The surface this binder covers lies mostly near the N terminus of its target, a putative 3-methyladenine DNA glycosylase from the Bacteroidota/Chlorobiota group. Helices and loops there mix charged side chains with hydrophobic ones. All the structures and binding changes that follow come from computation, and none has been checked by measurement.

The target: MNSKIPEKDFYLNDALTVSKELLGMLLVRKTGKKFAAVRIVETEAYIGEHDPACHAFGKVTNRNSVMFGQEGRAYVYFIYGYYYCFNAVCGKEGVGNAVLIRAGEPEQGIDIMRFNRPDVKNDIELTNGPSKLCMALNIDKTLNGSDITDPESKVFITGNSGTDDFDINISRRIGLNKGIEFPYRFFIKDNPYVTKHKFNKEIINN

The starting binder, a nanobody: QVQLVESGGGLVQVGGSLRLSCVVSGSIYSFFRMGWYRQAPGKRREMVADISSFGTTNYAGSVKGRFTISRDNAKKTSYLQMNNVKPEDTGVYYCRLPSRFSYWGQGTQVTVSS

A model of the two together, with the target as the first chain:
């Protein structure tokens, strides 16, 4: 990896800014000497102060305590009894903001992702959703609280040596029953690894 | 590409006031936090103040109550109002936009004289 890791103060930006800026970056999973990496193509912002869909809305709990901690930490949670979701904590300590990484394009270690998801036949389906991404990268609760700004961590986010010449689409977030009106989902236009959803055609241009 | 241009530095007497400006030029996708840092000769660059895109401020203890950071998002500009300056405020002042690429300005010299 010949890319620069963003410093912790990048994660002090608001969740909307971080959500957009993480597009095109690499989410890297380190297992021993092996690396698997996806180019981030889809994110969602969660803002604890205002957003009833955010885990941090209202108060600190055991589940969400990492969200109130230091910026630039992984917040990994278990959902639906089967799945993990990976988030980057952002904003000042105590604020409770996060960016959900929803989908990625395999950049390195696709053989590792296939091994982790042996029943998936189409490579696009390896990582085109938040739980799929975590399964492909072997991300689970043991990574909760990891420092994503440290290249010695088992999971971190780094710059891609590739290009930033893509357009960003904005939509409502997927799978919510509250806070449904907020335009807090961001994804790379025309990228096949973006989660398949009707909102992909319901773009909010601002 | 993003460029940050500081202005307003110069010579100021102890107890005096000075206002620094930082204009952001070029294309960016969103509004970032904007910060001011300073570096005295032979010392490490240190944080002075920062301000979120929504106007929330944070200050180093050494300047709290004397300096005020503000921003004008329409002009893509951050301001640092320096009041009651002290000799230890002498240094090169840099603005910073903490993106994934960590943009910095070229710096503007502030010299506090008795």
């Amino acid at each position: 990896m010949n890319s620069k890791i963003p410093e912790k103060d990048f994660y002090l930006n608001d969740a909307l800014t971080v959500s957009k800026e993480l597009l095109g970056m690499l989410l890297v999973r380190k297992t021993g000497k092996k690396f698997a990496a996806v180019r981030i193509v889809e994110t969602e912002a969660y803002i604890g102060e205002h957003d009833p869909a955010c885990h941090a809305f209202g108060k600190v709990t055991n589940r969400n305590s990492v969200m109130f901690g230091q910026e630039g930490r992984a917040y990994v949670y278990f959902i639906y009894g089967y799945y993990y979701c990976f988030n980057a904590v952002c904003g000042k300590e105590g604020v409770g903001n996060a960016v959900l990484i929803r989908a990625g394009e395999p950049e390195q270690g696709i053989d590792i992702m296939r091994f982790n998801r042996p029943d998936v036949k189409n490579d696009i389906e390896l990582t085109n959703g938040p739980s799929k991404l975590c399964m492909a990268l072997n991300i689970d609760k043991t990574l909760n609280g990891s420092d994503i700004t440290d290249p010695e961590s088992k999971v971190f986010i780094t710059g891609n040596s590739g290009t930033d010449d893509f357009d960003i689409n904005i939509s409502r977030r997927i799978g919510l029953n509250k806070g449904i009106e907020f335009p807090y989902r961001f994804f790379i236009k025309d990228n096949p690894y973006v989660t398949k959803h009707k909102f992909n055609k319901e773009i909010i241009n601002n | 590409q993003v460029q940050l241009v500081e202005s307003g530095g110069g010579l100021v007497q102890v107890g005096g006031s000075l206002r620094l400006s930082c204009v952001v030029s070029g294309s960016i996708y969103s509004f970032f936090r904007m910060g001011w840092y300073r570096q005295a000769p032979g010392k490490r660059r240190e944080m002075v103040a920062d301000i979120s895109s929504f106007g929330t401020t944070n200050y180093a203890g050494s300047v709290k109550g004397r300096f005020t950071i503000s921003r004008d998002n329409a002009k893509k500009t951050s301001y640092l109002q320096m009041n009651n300056v002290k000799p230890e405020d002498t240094g090169v002042y840099y603005c910073r936009l903490p993106s994934r690429f960590s943009y910095w300005g070229q710096g503007t010299q502030v010299t506090v004289s008795s």

Residues are numbered sequentially along each chain, not by an antibody scheme. Each mutant is made from the working design, the best nanobody so far, and compared with it. At the outset, the nanobody has no reliably modelled position on the target.

## Mutant 1: positions 29 and 100

With Tyr29→Asp in the binder's CDR1 loop and Arg100→Tyr in CDR3, predicted affinity falls. Together they make the nanobody more negative, but neither version docks convincingly, so contacts cannot explain the result.

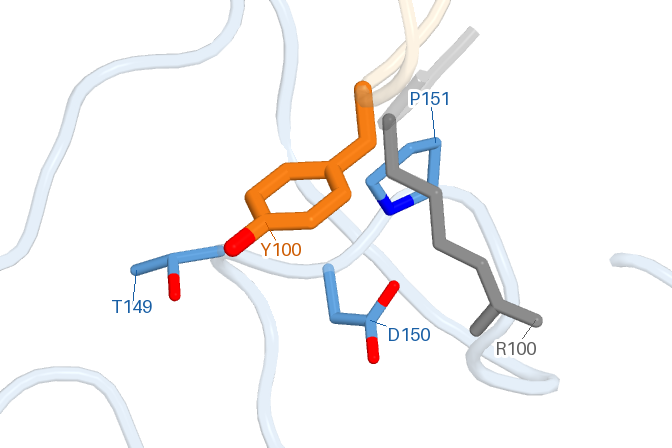
Arg100→Tyr near target Thr149, Asp150 and Pro151, with the old binder laid onto the new pose (old side chain gray, new orange, target blue). Throughout, dashed lines are the polar contacts of just the one model drawn; the discussion ignores those that don't recur across predictions.

## Mutant 2: position 96

Arg96→Lys, in CDR3, is predicted to bind worse. Lysine keeps the charge with fewer hydrogen-bond donors, though the placement is too uncertain to say whether that matters.

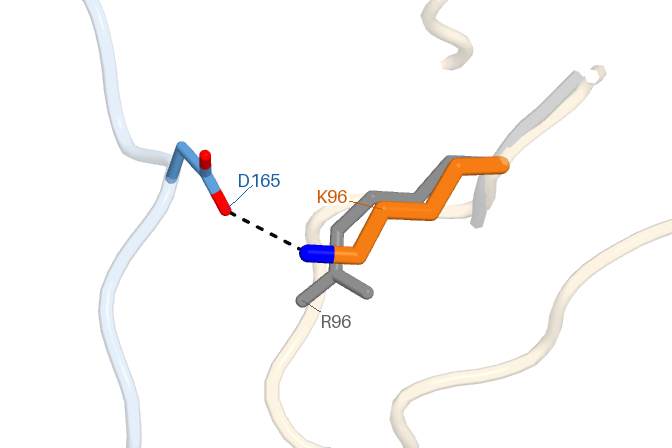
Arg96→Lys near target Asp165, with the old binder laid onto the new pose.

## Mutant 3: positions 29 and 32

The CDR1 pair Tyr29→Phe and Phe32→Lys is inferior by the score. One removes a hydroxyl and the other trades a ring for a charge. Again, there is no dependable interface to interpret.

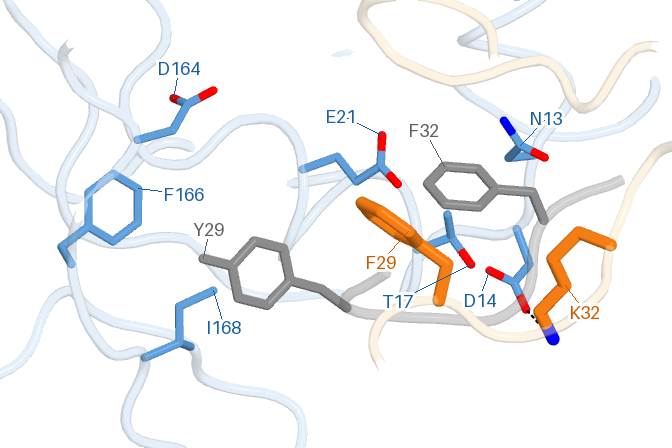
Tyr29→Phe and Phe32→Lys, with target residues including Asn13, Thr17, Glu21 and Ile168.

## Mutant 4: positions 29 and 100

Tyr29→Thr with Arg100→Gly gives lower predicted affinity. Two large side chains shrink and the docking stays unresolved, so the starting sequence remains the working design.

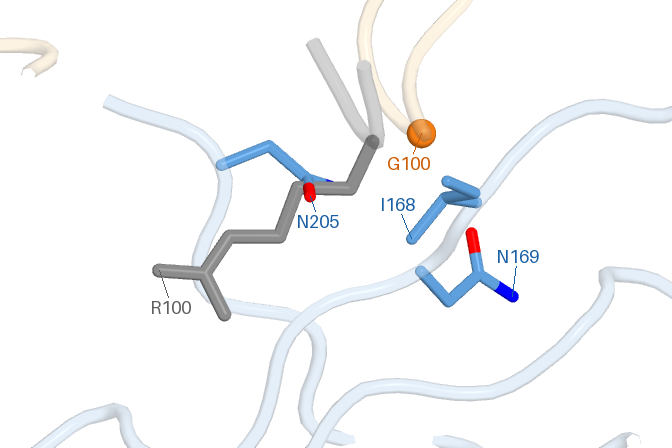
Arg100→Gly near target Ile168, Asn169 and Asn205, with the old binder laid onto the new pose.

## Mutant 5: positions 98 and 102

Pro98→Tyr and Ser102→Gly, both in CDR3, make predicted affinity rise sharply. A well-defined complex now appears. Tyr98 rests against the target's Asp9 and Leu12 and forms a backbone hydrogen bond to its Asn13, while Gly102 makes no consistent contact.

Tyrosine offers a broad face to leucine, and exchanging a rigid proline while adding a flexible glycine may let the loop settle. The two effects cannot be separated here. Both mutations enter the working design.

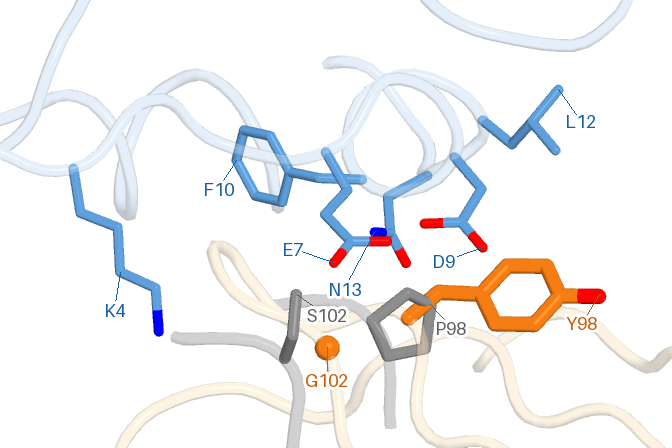
Pro98→Tyr and Ser102→Gly, with target residues including Asp9, Leu12 and Asn13.

## Mutant 6: positions 32 and 101

Combining Phe32→His with Phe101→Asp is predicted to bind far worse. Phe32 lay against the target's Phe10, Thr17 and Glu21, whereas histidine only hydrogen-bonds to Glu21. Phe101 covered target Lys4, Ile5, Pro6, Met25 and Gly159; aspartate makes just a backbone hydrogen bond to Lys4. Giving up two hydrophobic contact patches at once is a plausible cause.

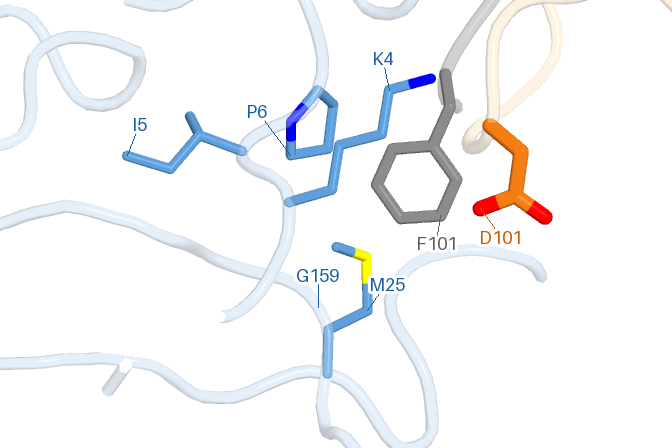
Phe101→Asp beside target Lys4, Ile5, Pro6, Met25 and Gly159.

## Mutant 7: positions 54 and 100

Predicted affinity is much lower with Phe54→Lys in CDR2 and Arg100→Lys. Phe54 leaned on the target's Asp14. Arg100 paired backbones with target Glu7, lay along Phe10, Glu21 and Met25, and formed salt bridges with Glu21 and Asp164. The mutant no longer docks reliably, and either change could be responsible.

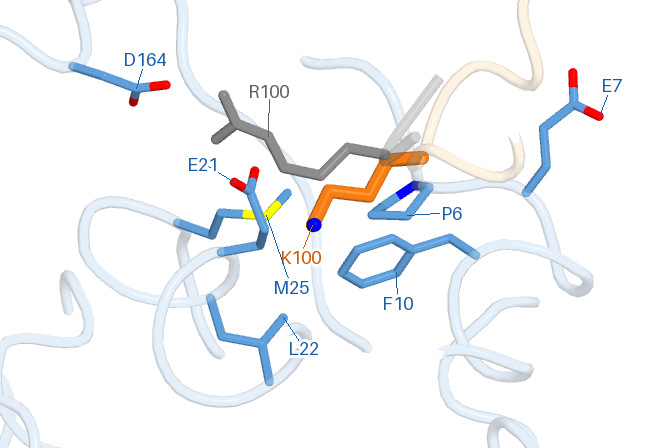
Arg100→Lys laid onto the earlier pose, among target residues including Glu7, Phe10, Glu21 and Asp164.

## Mutant 8: positions 31 and 101

Phe31→Thr with Phe101→Asp leaves predicted affinity about the same. Position 31 only grazes the target, near Thr17, with either side chain. Asp101 again gives up the ring's packing for a backbone hydrogen bond to target Lys4, while the binder's Arg33 and Arg96 gain contacts.

Losing Phe101 can therefore be tolerated, at least alongside Thr31. This hints that His32 contributed to the drop in mutant 6. The working design is unchanged.

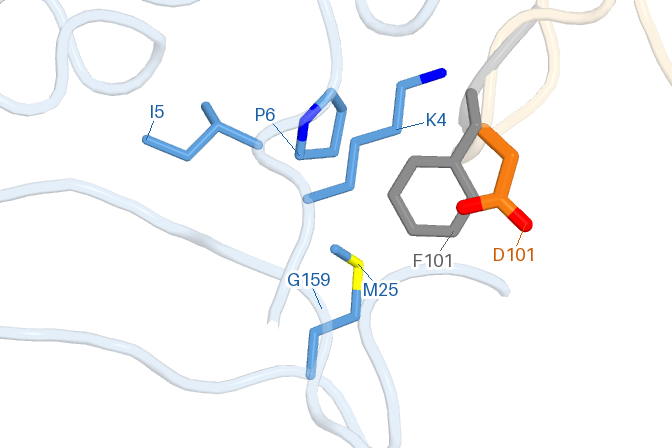
Phe101→Asp facing target Lys4, Ile5, Pro6, Met25 and Gly159.

## Mutant 9: positions 30 and 33

The CDR1 mutations Ser30→Gly and Arg33→Lys are far inferior by the score. Glycine has no hydroxyl to continue Ser30's hydrogen bond to target Glu21. Lys33 keeps a backbone bond to target Asn13 but loses arginine's hydrogen bond to the backbone of Leu12. Either missing link may account for the loss.

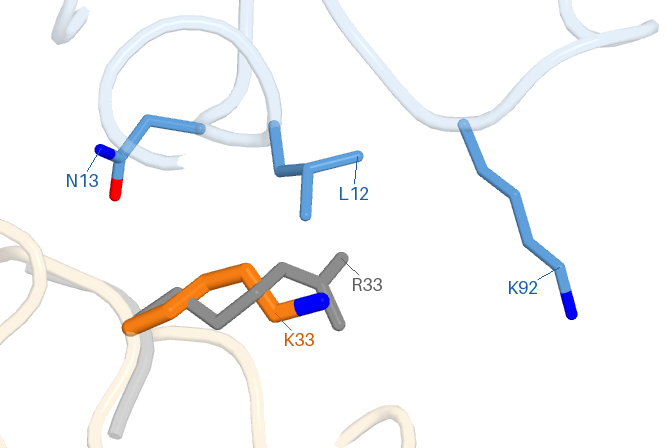
Arg33→Lys near target Leu12, Asn13 and Lys92.

## Mutant 10: position 58

Asn58→Asp, in CDR2, is predicted to bind better. Asparagine hydrogen-bonded to the target's Lys92; aspartate sits against it and forms a salt bridge. The binder's Asp50 now pairs with that lysine too. Adding charge without adding bulk seems to suit this spot, even though the binder's positive Arg33 ends up near Lys92. Asp58 is carried forward.

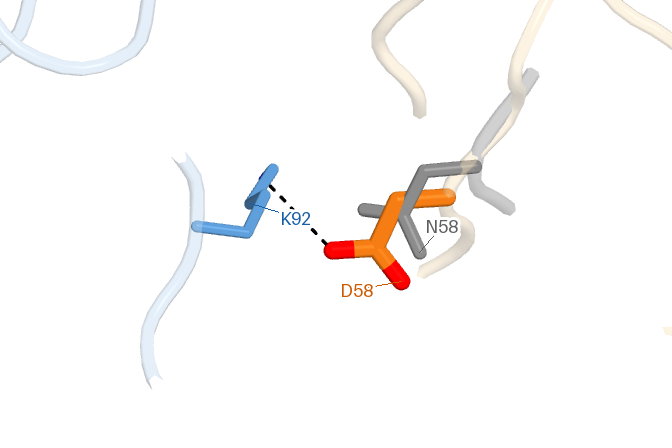
Asn58→Asp beside target Lys92.

## Mutant 11: positions 32 and 57

Predicted affinity falls with Phe32→His and Thr57→Pro. Histidine touches and hydrogen-bonds to target Glu21 but lacks phenylalanine's contacts with Phe10 and Thr17. Position 57, in CDR2, has no lasting contact in either form. His32 is the more obvious suspect, although proline could strain its loop.

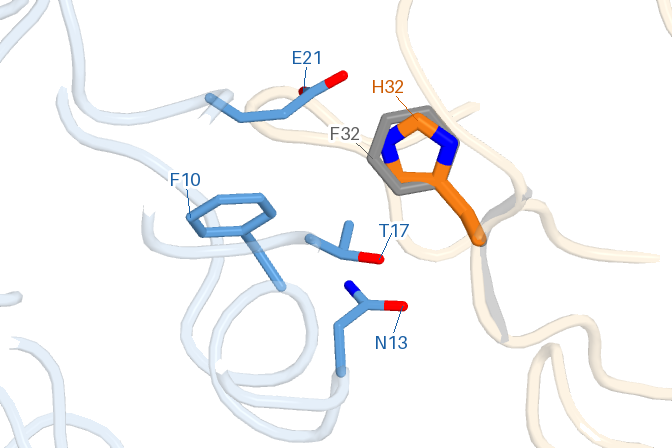
Phe32→His near target Phe10, Asn13, Thr17 and Glu21.

## Mutant 12: positions 101 and 102

Phe101→Pro with Gly102→Ser is inferior by the score. Proline loses the ring's contacts with target Lys4, Ile5, Pro6, Asn160 and Ser161, and position 102 still just brushes Glu7. Next door, the binder's Arg100 loses its backbone pairing with target Glu7, which suggests that the stiffer loop sits differently.

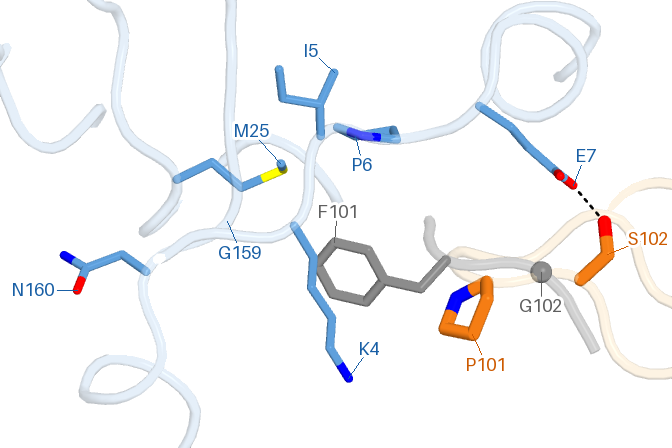
Phe101→Pro and Gly102→Ser, with target residues including Lys4, Ile5, Pro6 and Glu7.

## Mutant 13: position 98

Tyr98→Arg makes predicted affinity fall steeply. Arginine gains a salt bridge with target Asp9 and keeps the backbone bond to Asn13, but no longer covers Leu12. Elsewhere, the binder's Arg33 loses its hydrogen bond to that leucine's backbone, and Asp50 loses its salt bridge to target Lys92. As a lone mutation, this suggests that the ring's fit is worth more here than an extra charge pair.

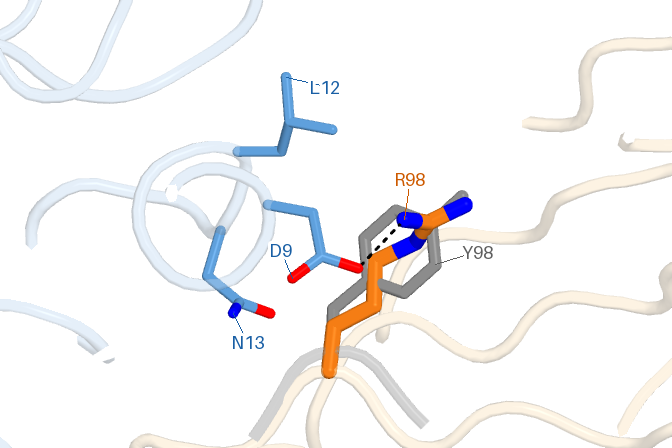
Tyr98→Arg beside target Asp9, Leu12 and Asn13.

## Mutant 14: positions 99 and 101

Ser99→Pro together with Phe101→Leu is predicted to bind much worse. Ser99 only skimmed target Phe10, and leucine stays hydrophobic, yet the complex becomes too uncertain to read. A proline between Tyr98 and Arg100 may distort the backbone that positions both, though leucine's share is unknown.

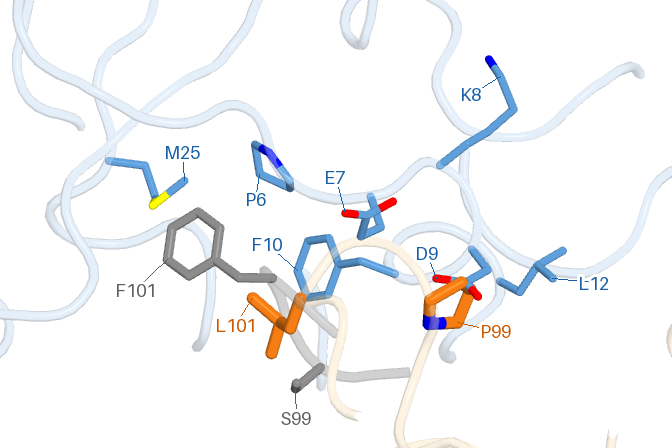
Ser99→Pro and Phe101→Leu laid onto the earlier pose, near target residues including Pro6, Phe10 and Met25.

## Mutant 15: positions 32 and 100

With Phe32→Val and Arg100→Lys, predicted affinity is far lower. The smaller valine gives up phenylalanine's packing against target Phe10, Thr17 and Glu21, and only grazes Asn13 and Thr17. Lysine preserves most of arginine's contacts, including the salt bridge to target Glu21, but misses Asp164. Arginine's wider charged tip probably spans two acids more easily, although both mutations may contribute.

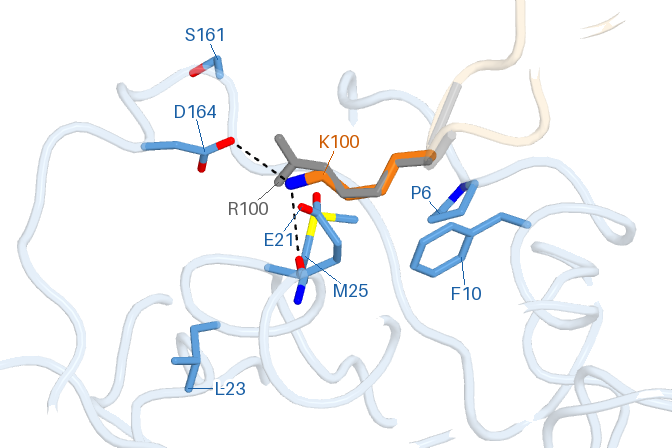
Arg100→Lys among target residues including Phe10, Glu21, Met25 and Asp164.

## Mutant 16: position 32

Phe32→His on its own is predicted to bind worse. Histidine again engages target Glu21 while letting go of Phe10 and Thr17, and the binder's Arg100 loses its salt bridge to Glu21. The new hydrogen bond apparently does not repay the lost packing. This mutation alone could explain the outcome of mutant 11.

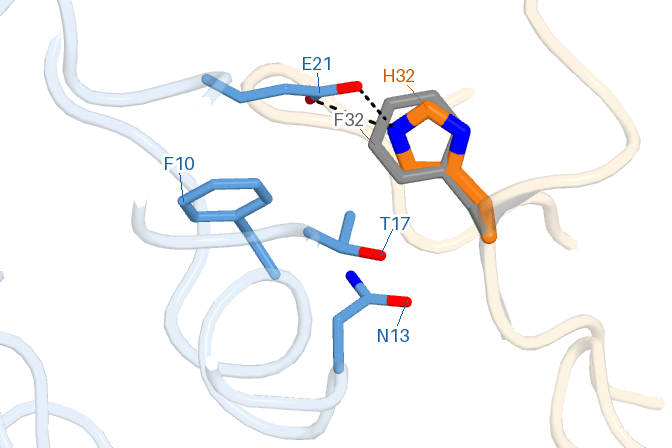
Phe32→His facing target Phe10, Asn13, Thr17 and Glu21.

## Mutant 17: positions 28 and 31

Ile28→Leu with Phe31→Thr is superior by the score. Neither position does much directly: 28 has no consistent contact, and 31 stays at the fringe by target Thr17. However, the binder's Tyr29 now lies against target Lys20 and Ile168. The benefit may come from a shift in CDR1, with no way to credit either mutation alone. Both join the working design.

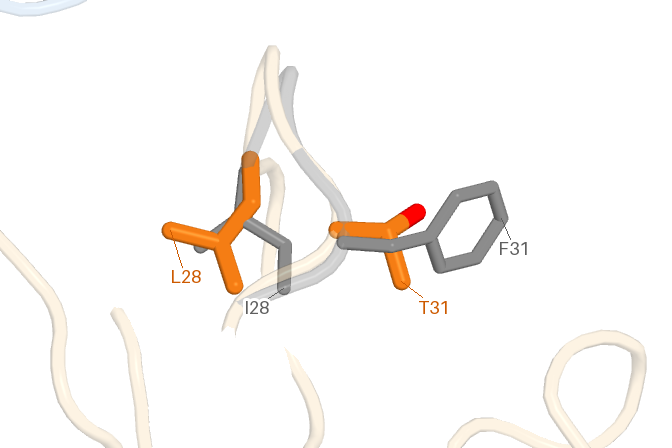
Ile28→Leu and Phe31→Thr, with no target residue close enough to be drawn.

## Mutant 18: positions 54 and 101

Predicted affinity falls with Phe54→Tyr and Phe101→Ser. Tyrosine makes only glancing contact with target Asp14, where phenylalanine sat snugly. Serine just reaches target Lys4, leaving Ile5, Pro6, Met25 and Ser161 uncovered. The binder's Tyr29 also loses its new contacts, so the cost may be spread across the interface.

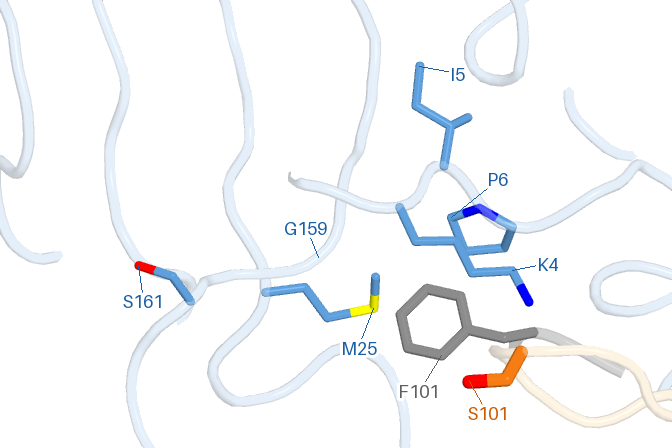
Phe101→Ser near target Lys4, Ile5, Pro6, Met25, Gly159 and Ser161.

## What the target wants

The best design overall is mutant 17, carrying Ile28→Leu, Phe31→Thr, Asn58→Asp, Pro98→Tyr and Ser102→Gly. It is predicted to bind far better than the start, through a confidently modelled interface.

Its sequence: QVQLVESGGGLVQVGGSLRLSCVVSGSLYSTFRMGWYRQAPGKRREMVADISSFGTTDYAGSVKGRFTISRDNAKKTSYLQMNNVKPEDTGVYYCRLYSRFGYWGQGTQVTVSS

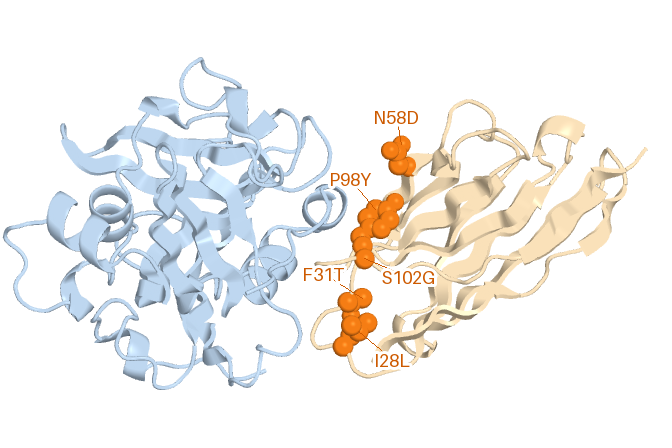
The final complex, with the target pale blue, the binder pale orange and side chains that differ from the start as orange spheres.

The predictions favor aromatic rings at two binder positions: Tyr98 over the target's Leu12 and Asp9, and Phe32 against its Phe10, Thr17 and Glu21. They also favor an acid at 58, joining Asp50 around target Lys92. Each of these three choices is supported by a single mutation.

The modelled interface further relies on arginines facing the target's acids, Arg100 with Glu21 and Asp164, and Arg96 with Glu7 and Asp9. The binder's Ser30 and Arg33 supply hydrogen bonds, and its Tyr29, Phe54 and Phe101 add packing. Evidence for these is less direct, and Phe101 is replaceable in one pairing.

The predictions argue against trading the rings at 32 and 98 for polar contacts. More tentatively, they discourage shortening the arginines to lysine or placing proline at 99 or 101.